Fitting a minibinder to a YdhG-like domain

A protein surface that mixes lysines with aromatic rings poses an awkward chemical problem. The rings offer nonpolar area to bury, but a partner that covers them also risks stripping water from nearby charged and polar groups. Such is the site on this target, a YdhG-like domain-containing protein from Bacteroidota, and the partner is an 85-residue minibinder. All structures and changes in binding described here come from computation, with nothing measured.

Target sequence: MKSTDVFELVIQDFSEEIKNIAREIRNLVYKVFPEAVEVVWITQKNIGFGTGSKKKTEHFCWLMPATNHVTFGFNYGAELPDPKNLLEGTGKLFRHCKIKSIAALDNPDLIKLLKYATTYRVPTNK

Starting binder: QVKVEVGKDEDGNPKFTYYVDGLTIEVYFRIDENGKPYFDYVFIDENGKFLKTIRIYIELAPDENEDEDIFNAADQLLDKAIDKF

The two are predicted to dock like this:
Amino acid sequence: MKSTDVFELVIQDFSEEIKNIAREIRNLVYKVFPEAVEVVWITQKNIGFGTGSKKKTEHFCWLMPATNHVTFGFNYGAELPDPKNLLEGTGKLFRHCKIKSIAALDNPDLIKLLKYATTYRVPTNK
Amino acid sequence: QVKVEVGKDEDGNPKFTYYVDGLTIEVYFRIDENGKPYFDYVFIDENGKFLKTIRIYIELAPDENEDEDIFNAADQLLDKAIDKF
């Protein structure tokens, strides 16, 4: 079968700490939504997740590793309930947060955001 | 707190200007000679002096064809540009 995971190829040059955060975000997405469709943009090292492959209409979150954090974003983040103000950003709908440790992924408010995002303004999988 | 201005450059292409920690970051969207899209993040100090340009090549999704889509892509990459600066 394949011996190379495109996700792993994209994150390979980041520190072990950043790679592990990226992997745990990915694991969390699949835990919350096992049928997630993953799209990797190799050039900018962006990993998107959706109910299908179309970014504008079917994606609900993304991750993008950086030197000192992994950005965890929500395509409709401006409209998600965020009572703890976890999200930042300047786009019309895109919002994100910076994940600086694996422990940050245990935040129940972040998990609630992700759970809501998987069904908000995206079509259902077939 | 980050503030952004959304507009157009002299050629009618999308242009975004961020004001972060006393820096001005002008973001230009371009296509290179091989048809590859990229952003130039132009860093400018508080006195208006050019500091550095960070170029980040991108892939747009097939359904990303509006100016707002270009802005979202540039916004997703702002932290990467700052990290490279």
């Amino acid at each position: 079968m394949k011996s190379t995971d495109v996700f792993e190829l994209v994150i390979q040059d980041f520190s072990e700490e950043i790679k592990n955060i990226a992997r745990e975000i990915r694991n969390l997405v699949y835990k919350v939504f096992p049928e997630a469709v993953e799209v990797v943009w190799i050039t900018q090292k962006n990993i998107g997740f959706g109910t299908g492959s179309k970014k504008k209409t079917e994606h609900f979150c993304w991750l993008m590793p950086a030197t000192n954090h992994v950005t965890f974003g929500f395509n409709y983040g401006a409209e998600l309930p965020d009572p703890k103000n976890l999200l930042e950003g300047t786009g019309k709908l895109f919002r994100h947060c910076k994940i600086k440790s694996i422990a940050a992924l245990d935040n129940p408010d972040l998990i609630k955001l992700l759970k809501y995002a998987t069904t908000y303004r995206v079509p259902t999988n077939k | 707190q980050v503030k952004v201005e959304v507009g157009k450059d002299e050629d009618g292409n999308p242009k975004f200007t961020y004001y972060v920690d006393g820096l001005t970051i002008e973001v230009y969207f371009r296509i290179d000679e091989n048809g590859k899209p990229y952003f130039d993040y132009v860093f400018i100090d508080e006195n208006g002096k050019f500091l550095k340009t960070i170029r980040i090549y991108i892939e747009l999704a097939p359904d990303e064809n509006e100016d707002e889509d270009i802005f979202n892509a540039a916004d997703q990459l702002l932290d990467k540009a700052i990290d490279k600066f």

The binder presents a helix and the loop leading into it. Each round mutates the baseline, the best design so far, and is judged against it.

We begin with Asp75Lys and Leu77Asp, and the variant seems, by prediction, to bind far less strongly than the baseline. Both lie in the binder's helix, where Asp75 hydrogen-bonds to target Thr90 and Leu77 rests against target Gln44 and Met64. The variant cannot be placed reliably on the target. Reversing one charge and putting another beside a methionine could each be costly.

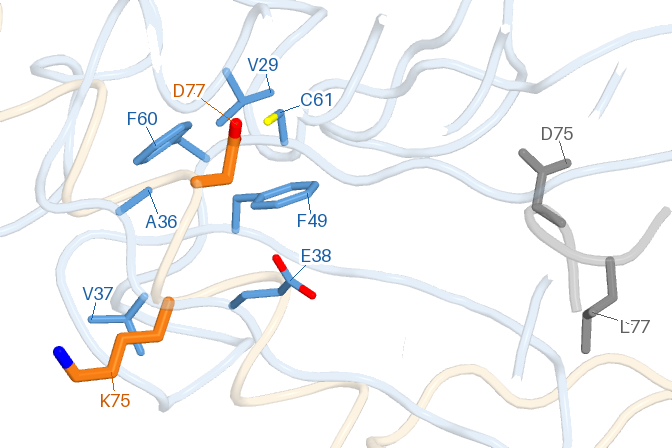
Leu77Asp and Asp75Lys laid onto the earlier pose, with old side chains gray, new ones orange and target residues, including Glu38, Phe49 and Phe60, blue. These views use one predicted model apiece and draw its polar contacts as dashes; the description keeps to bonds found in a majority of the models.

The next round combines Glu66Lys with Gln76Arg, which is predicted to leave the binder much less able to bind. Glu66, in the loop, only grazes target Lys56, while Gln76, in the helix, hydrogen-bonds to target Lys55 and lies against Trp62 and Phe94. Again no dependable pose emerges. Both mutations bring positive charge toward target lysines, so repulsion is a plausible cause.

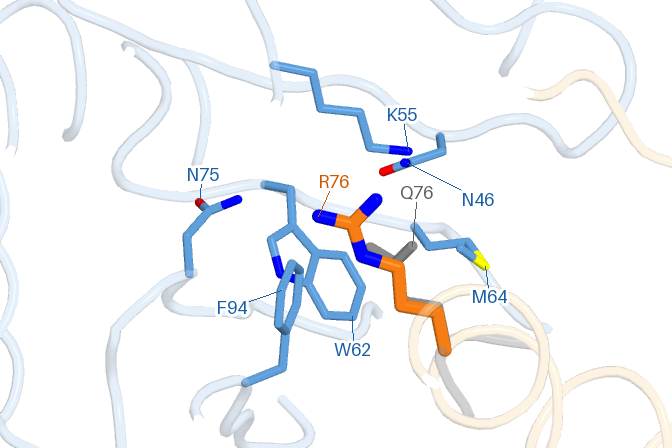
Gln76Arg with target Asn46, Lys55, Trp62 and Phe94.

With Glu64Asp and Asn72Phe, predicted affinity goes up. The binder's loop gives up the salt bridge from Glu64 to target Lys55, and Asp64 finds no lasting partner. In the helix, however, where Asn72 touched only target Phe94, Phe72 reaches Lys55, Lys56, Tyr76, Leu93 and Phe94. The pose shifts, bringing binder Val2 and Val4 against target Lys92. Burying a ring among these nonpolar surfaces is the likelier source of the gain, although neither mutation is tested alone. Both enter the baseline.

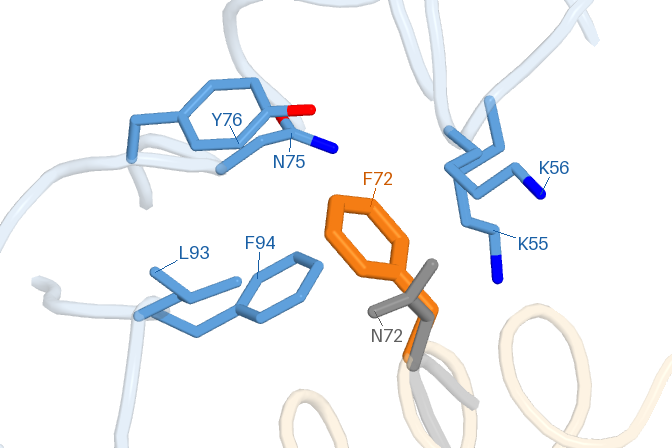
Asn72Phe, with the old binder laid onto the new pose, among target Lys55, Lys56, Tyr76, Leu93 and Phe94.

Gln76Phe, on its own, is predicted to weaken binding sharply. In this pose the binder's glutamine hydrogen-bonds to target Asn46 and Lys55 while touching Trp62 and Phe94. The phenyl ring contacts all of these and Met64 too, but forms no hydrogen bonds, and binder Leu77 loses Met64. I infer that extra contact cannot pay for covering polar groups without satisfying them.

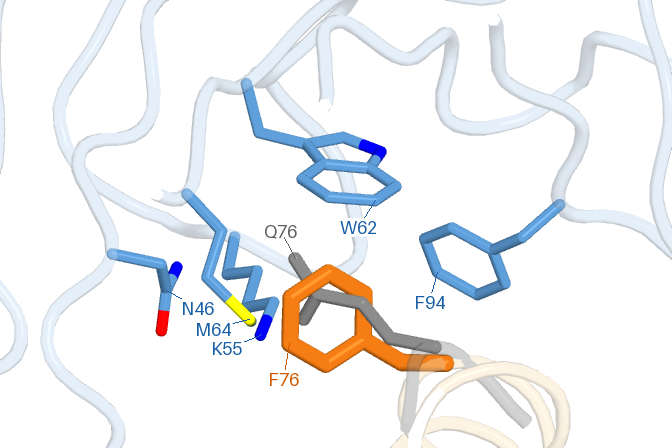
Gln76Phe with target Asn46, Lys55, Trp62, Met64 and Phe94.

Next come Ala61Gly and Glu66Asp in the loop, and this variant appears in the model to bind more strongly. Locally little changes: binder position 61 still just brushes target Trp41, and position 66 keeps its salt bridge to Lys56. Nearby, binder Asp63 and Asp64 gain hydrogen bonds to target Ser53 and Trp41, respectively, while Phe72 loses Lys55. Perhaps a flexible glycine and a shorter acid let the loop settle differently. Both are carried forward.

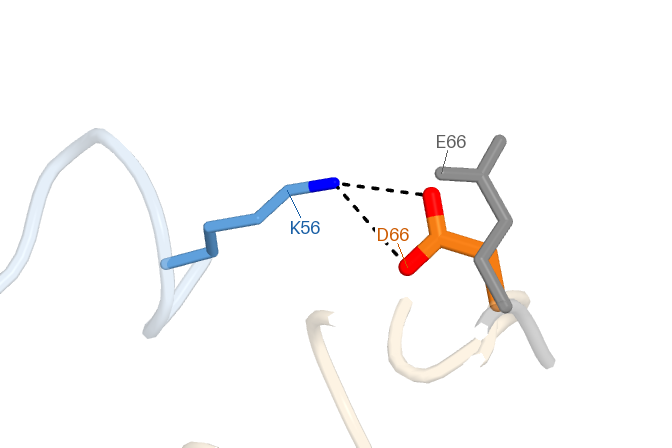
Glu66Asp with target Lys56.

Leu60Met is expected to leave the binder about as able to bind as before. Either side chain at this loop position only skims target Trp41, so the exchange has little to act on, although binder Glu68 loses a salt bridge to target Lys56. Leu60 stays.

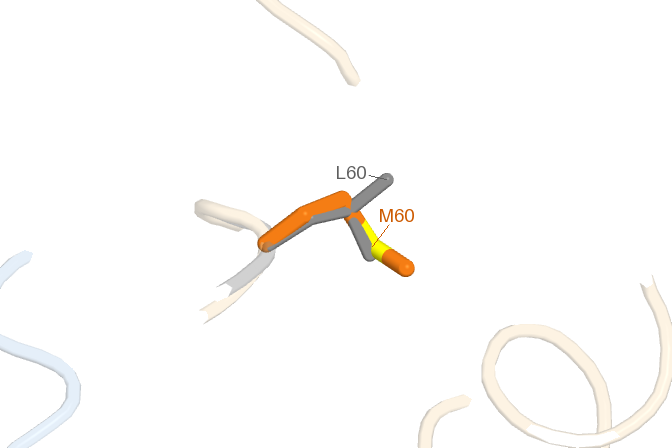
Leu60Met, with no target residue near enough to be drawn.

For Leu60Lys with Leu78Pro, predicted affinity falls steeply. Binder Leu60 is marginal to the interface, but Leu78 sits in the helix against target Thr90, and the variant has no trustworthy pose. Proline lacks the backbone NH that a helix needs, making it the natural suspect, though the added lysine may contribute.

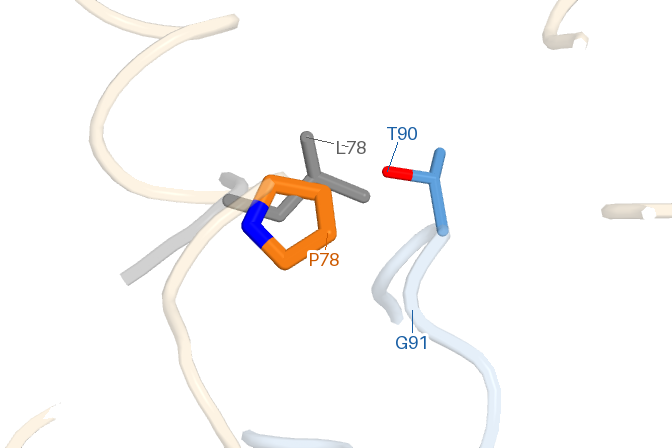
Leu78Pro laid onto the earlier pose, beside target Thr90 and Gly91.

Ile58Thr together with Gln76Phe is computed to weaken binding severely. In the baseline, the binder's loop residue Ile58 leans on target Gln44, and Gln76 still hydrogen-bonds to Asn46 and Lys55. The variant cannot be positioned with any certainty. Since Phe76 was already damaging alone, we learn little about the threonine.

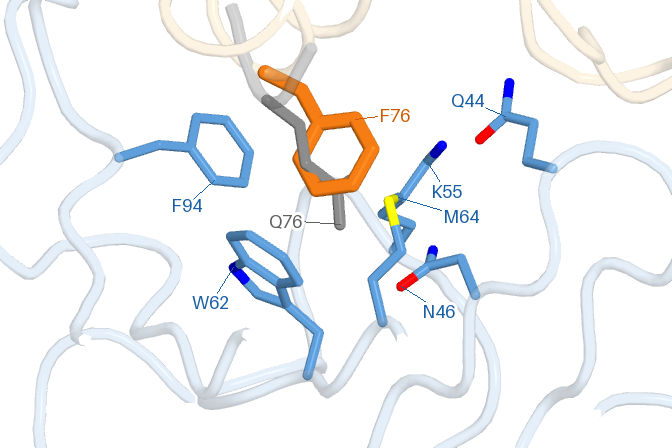
Gln76Phe with target Gln44, Asn46, Lys55, Trp62, Met64 and Phe94.

The Ala73Tyr variant seems, in the prediction, to bind more strongly than the baseline. The alanine in the binder's helix scarcely reaches target Lys55, whereas tyrosine lies against both Lys55 and Trp41 and hydrogen-bonds to the latter. The loop also changes partners: binder Asp63 and Asp64 give up their hydrogen bonds to target Ser53 and Trp41, Asp63 bonds through its backbone to Lys54, and Asp64 and Asp69 form salt bridges with that lysine. Tyrosine apparently fills a vacancy while supplying a polar partner, and it joins the baseline.

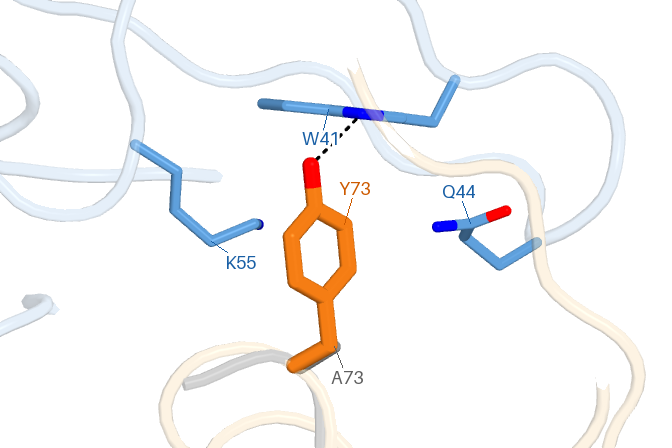
Ala73Tyr with target Trp41, Gln44 and Lys55.

Glu59Arg with Tyr73Trp is predicted to leave the binder far less able to bind. Glu59, in the binder's loop, hydrogen-bonds to the backbone of target Ile42 and Thr43 and to the Thr43 side chain. Arginine loses these bonds, keeping its own backbone bond to Gln44 and some contact with Thr43. Binder Trp73 touches target Trp41, Gln44 and Lys55 but lacks the tyrosine's hydrogen bond. A carboxylate suits the backbone NH groups typically exposed at the start of a helix, so I suspect position 59, but the effects cannot be separated.

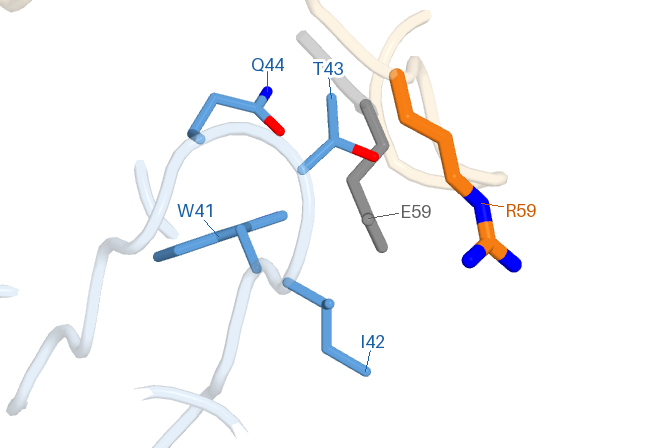
Glu59Arg with target Trp41, Ile42, Thr43 and Gln44.

Under Arg30Lys and Tyr73Leu, predicted affinity drops a long way. Binder position 30, on a strand, has no persistent target contact with either residue. Leu73 still meets target Lys55 but loses Trp41 altogether, and the bonds from binder Asp63 and Asp64 to target Lys54 disappear. This points to the tyrosine's reach and hydroxyl, though an indirect effect of Lys30 remains possible.

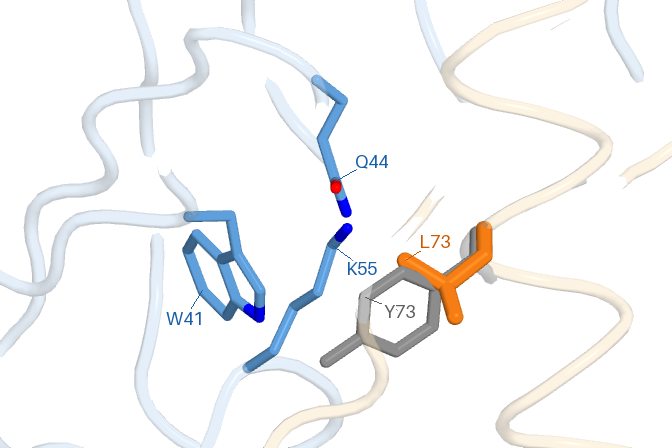
Tyr73Leu with target Trp41, Gln44 and Lys55.

Gln76Phe, now with Tyr73 in place, is predicted to weaken binding. Once more the ring adds contact with target Met64 and forfeits the hydrogen bonds to Asn46 and Lys55. Binder Leu77 loses Met64, and Asp83 loses its salt bridge to target Lys98. The penalty is smaller on this baseline, but the chemistry looks the same.

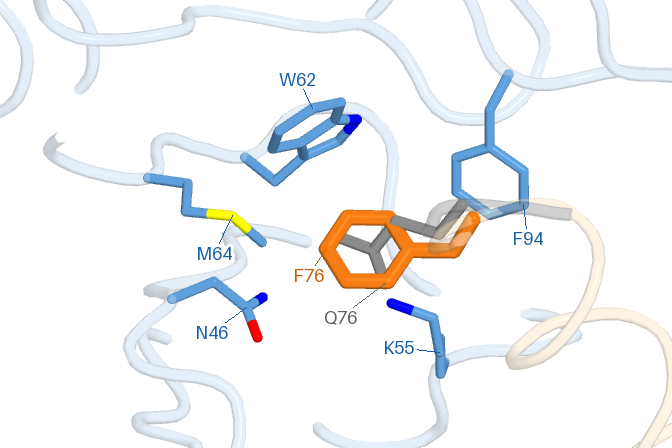
Gln76Phe among target Asn46, Lys55, Trp62, Met64 and Phe94.

The Asp63Glu variant seems to bind about as strongly as the baseline in the model. This binder loop residue hydrogen-bonds to target Lys54 through its backbone, which presumably explains why a longer side chain makes little difference. Asp63 is retained.

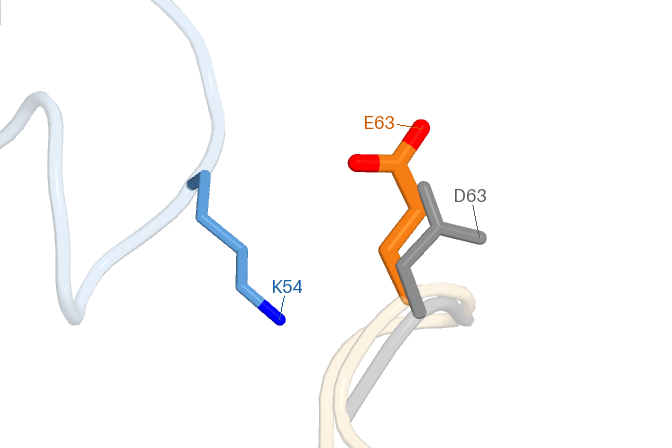
Asp63Glu with target Lys54.

Gln76Leu is expected to leave the binder less able to bind. Leucine preserves the contacts with target Trp62 and Phe94 but cannot hydrogen-bond to Asn46 or Lys55. Because a residue near glutamine's size also falls short, the missing amide explains the losses at binder position 76 better than bulk alone.

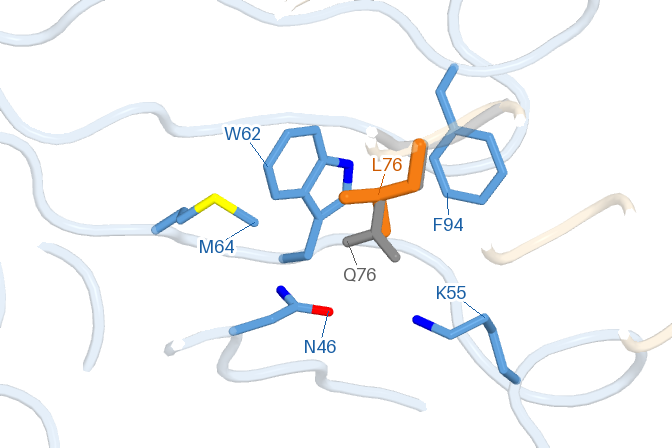
Gln76Leu with target Asn46, Lys55, Trp62 and Phe94.

With Val2Thr and Leu77Tyr, predicted affinity stays about the same. Near the binder's N terminus, Thr2 keeps the valine's contacts with target Gly91 and Lys92 and adds hydrogen bonds to the backbone of Thr90 and Gly91. Binder Tyr77 retains target Met64, reaches Gln44 and hydrogen-bonds to Asn46. Meanwhile the contacts with Gln44 shift from binder Ile58 and Glu59 to Ile56 and Tyr57. Gains and losses may cancel, and neither mutation is adopted.

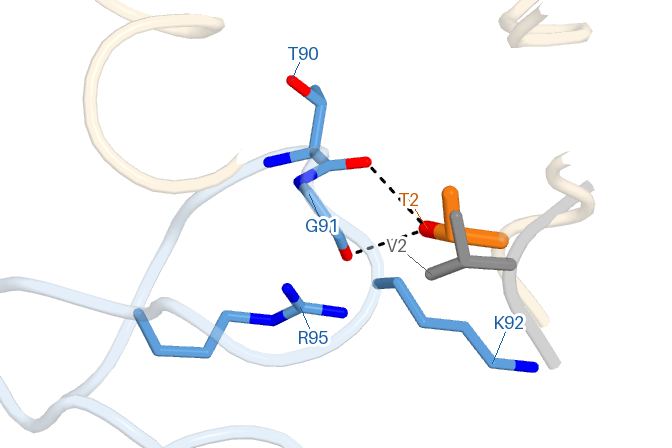
Val2Thr with target Thr90, Gly91, Lys92 and Arg95.

Phe72Tyr has no appreciable effect on predicted binding. The binder's ring still sits among target Lys56, Tyr76, Leu93 and Phe94, now also touching Lys55 and hydrogen-bonding to Tyr76. That bond may merely repay the cost of taking the hydroxyl out of water, suggesting that the ring does the work. Phe72 remains.

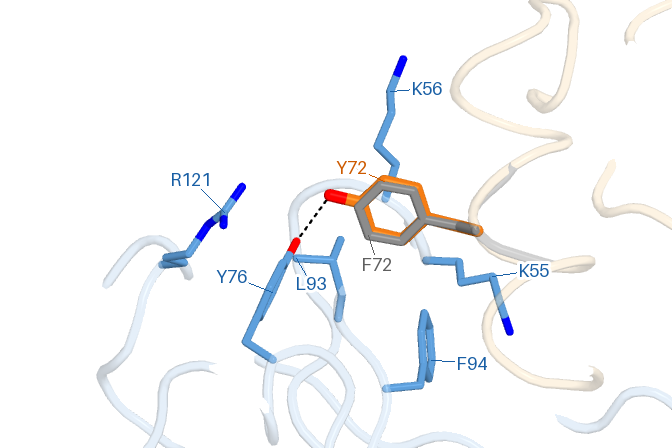
Phe72Tyr with target Lys55, Lys56, Tyr76, Leu93 and Phe94.

Combining Leu60Ala with Leu77Val gives a variant that appears, by computation, to bind less strongly. Binder position 60 remains at the fringe of target Trp41, while Val77 hardly reaches the Met64 that leucine contacted. Valine is shorter and less comfortable in a helix, making it the more probable cause, although the alanine is not tested separately.

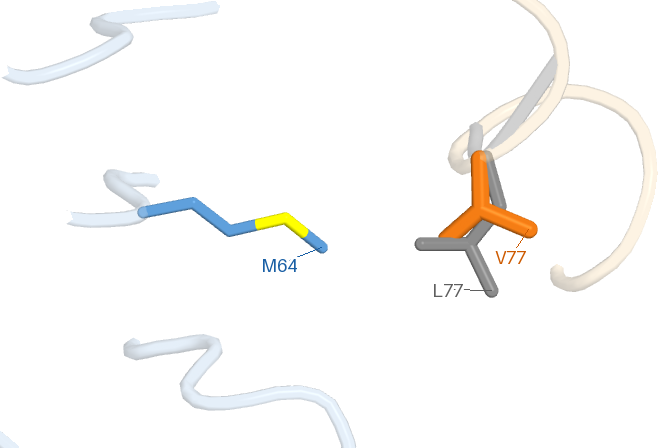
Leu77Val with target Met64.

Val2Thr paired with Gln76Phe is predicted to leave the binder less able to bind. Binder Thr2 again hydrogen-bonds to the backbone of target Thr90 and Gly91, and Phe76 again sacrifices the bonds to Asn46 and Lys55. The result resembles Gln76Phe alone on this baseline, so the threonine offers no evident compensation.

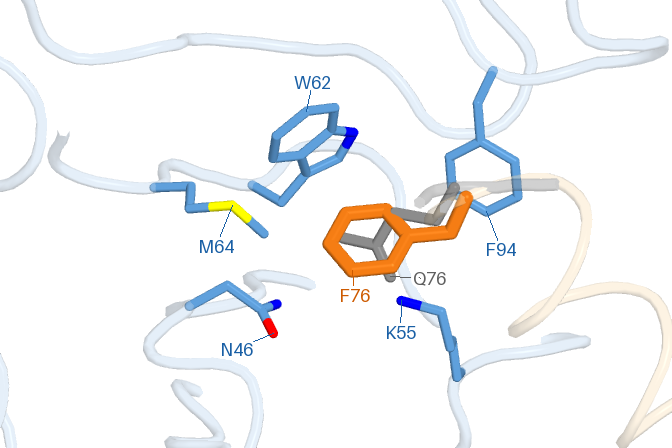
Gln76Phe beside target Asn46, Lys55, Trp62, Met64 and Phe94.

For Tyr57Arg with Ile58Leu, predicted affinity is essentially unchanged. Binder position 57, on a strand, only grazes target Thr43 and Gln44 with either side chain, and Leu58 loosens the isoleucine's contact with Gln44. These side chains seem peripheral, and the baseline stands.

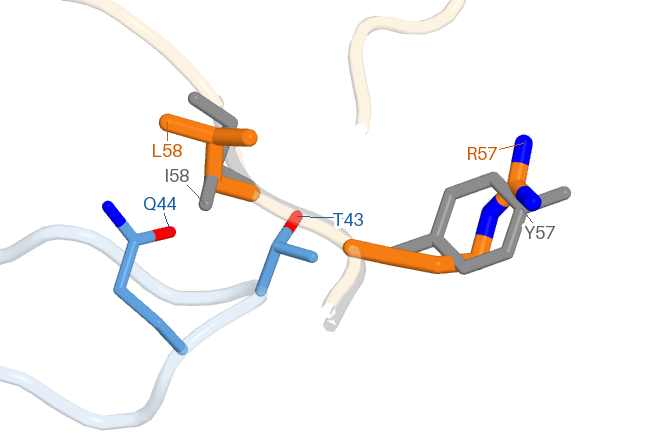
Ile58Leu and Tyr57Arg with target Thr43 and Gln44.

The best design overall therefore carries Ala61Gly, Glu64Asp, Glu66Asp, Asn72Phe and Ala73Tyr. It is predicted to bind far better than the starting binder, and its interface is modelled with confidence.

Final binder: QVKVEVGKDEDGNPKFTYYVDGLTIEVYFRIDENGKPYFDYVFIDENGKFLKTIRIYIELGPDDNDDEDIFFYADQLLDKAIDKF

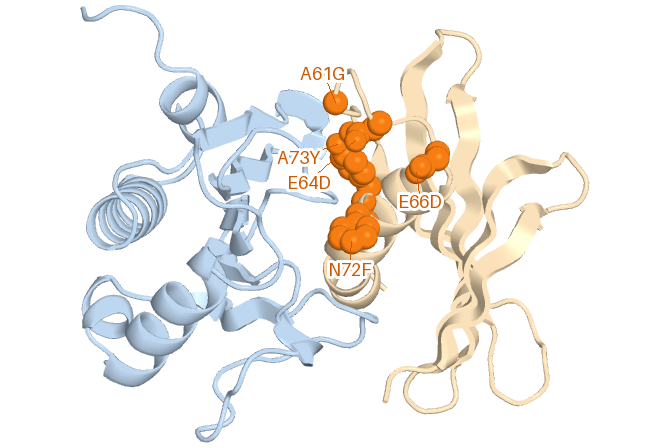
The whole final complex, with the target pale blue, the binder pale orange and side chains that differ from the start as orange spheres.

The predictions favor a binder helix with an aromatic ring at 72, either phenylalanine or tyrosine, against target Tyr76, Leu93 and Phe94, and a tyrosine at 73 that both covers and hydrogen-bonds to target Trp41. Binder position 76 is best served by glutamine, which satisfies target Asn46 and Lys55 while lying against Trp62 and Phe94. Position 77 appears to need an uncharged side chain long enough to reach target Met64.

Around this core, the favored design is acidic. Binder Glu59 holds the target backbone at Ile42 and Thr43, Asp64, Asp66 and Asp69 meet Lys54 and Lys56, Asp75 and Asp79 hydrogen-bond along the loop from Thr90 to Phe94, and Asp83 pairs with Lys98. Binder positions 57, 58, 60 and 63 tolerate some substitution. The predictions argue against a nonpolar residue at 76 and, less directly because these mutations came in pairs, against replacing tyrosine at 73, putting proline in the helix, or turning interface acids into bases.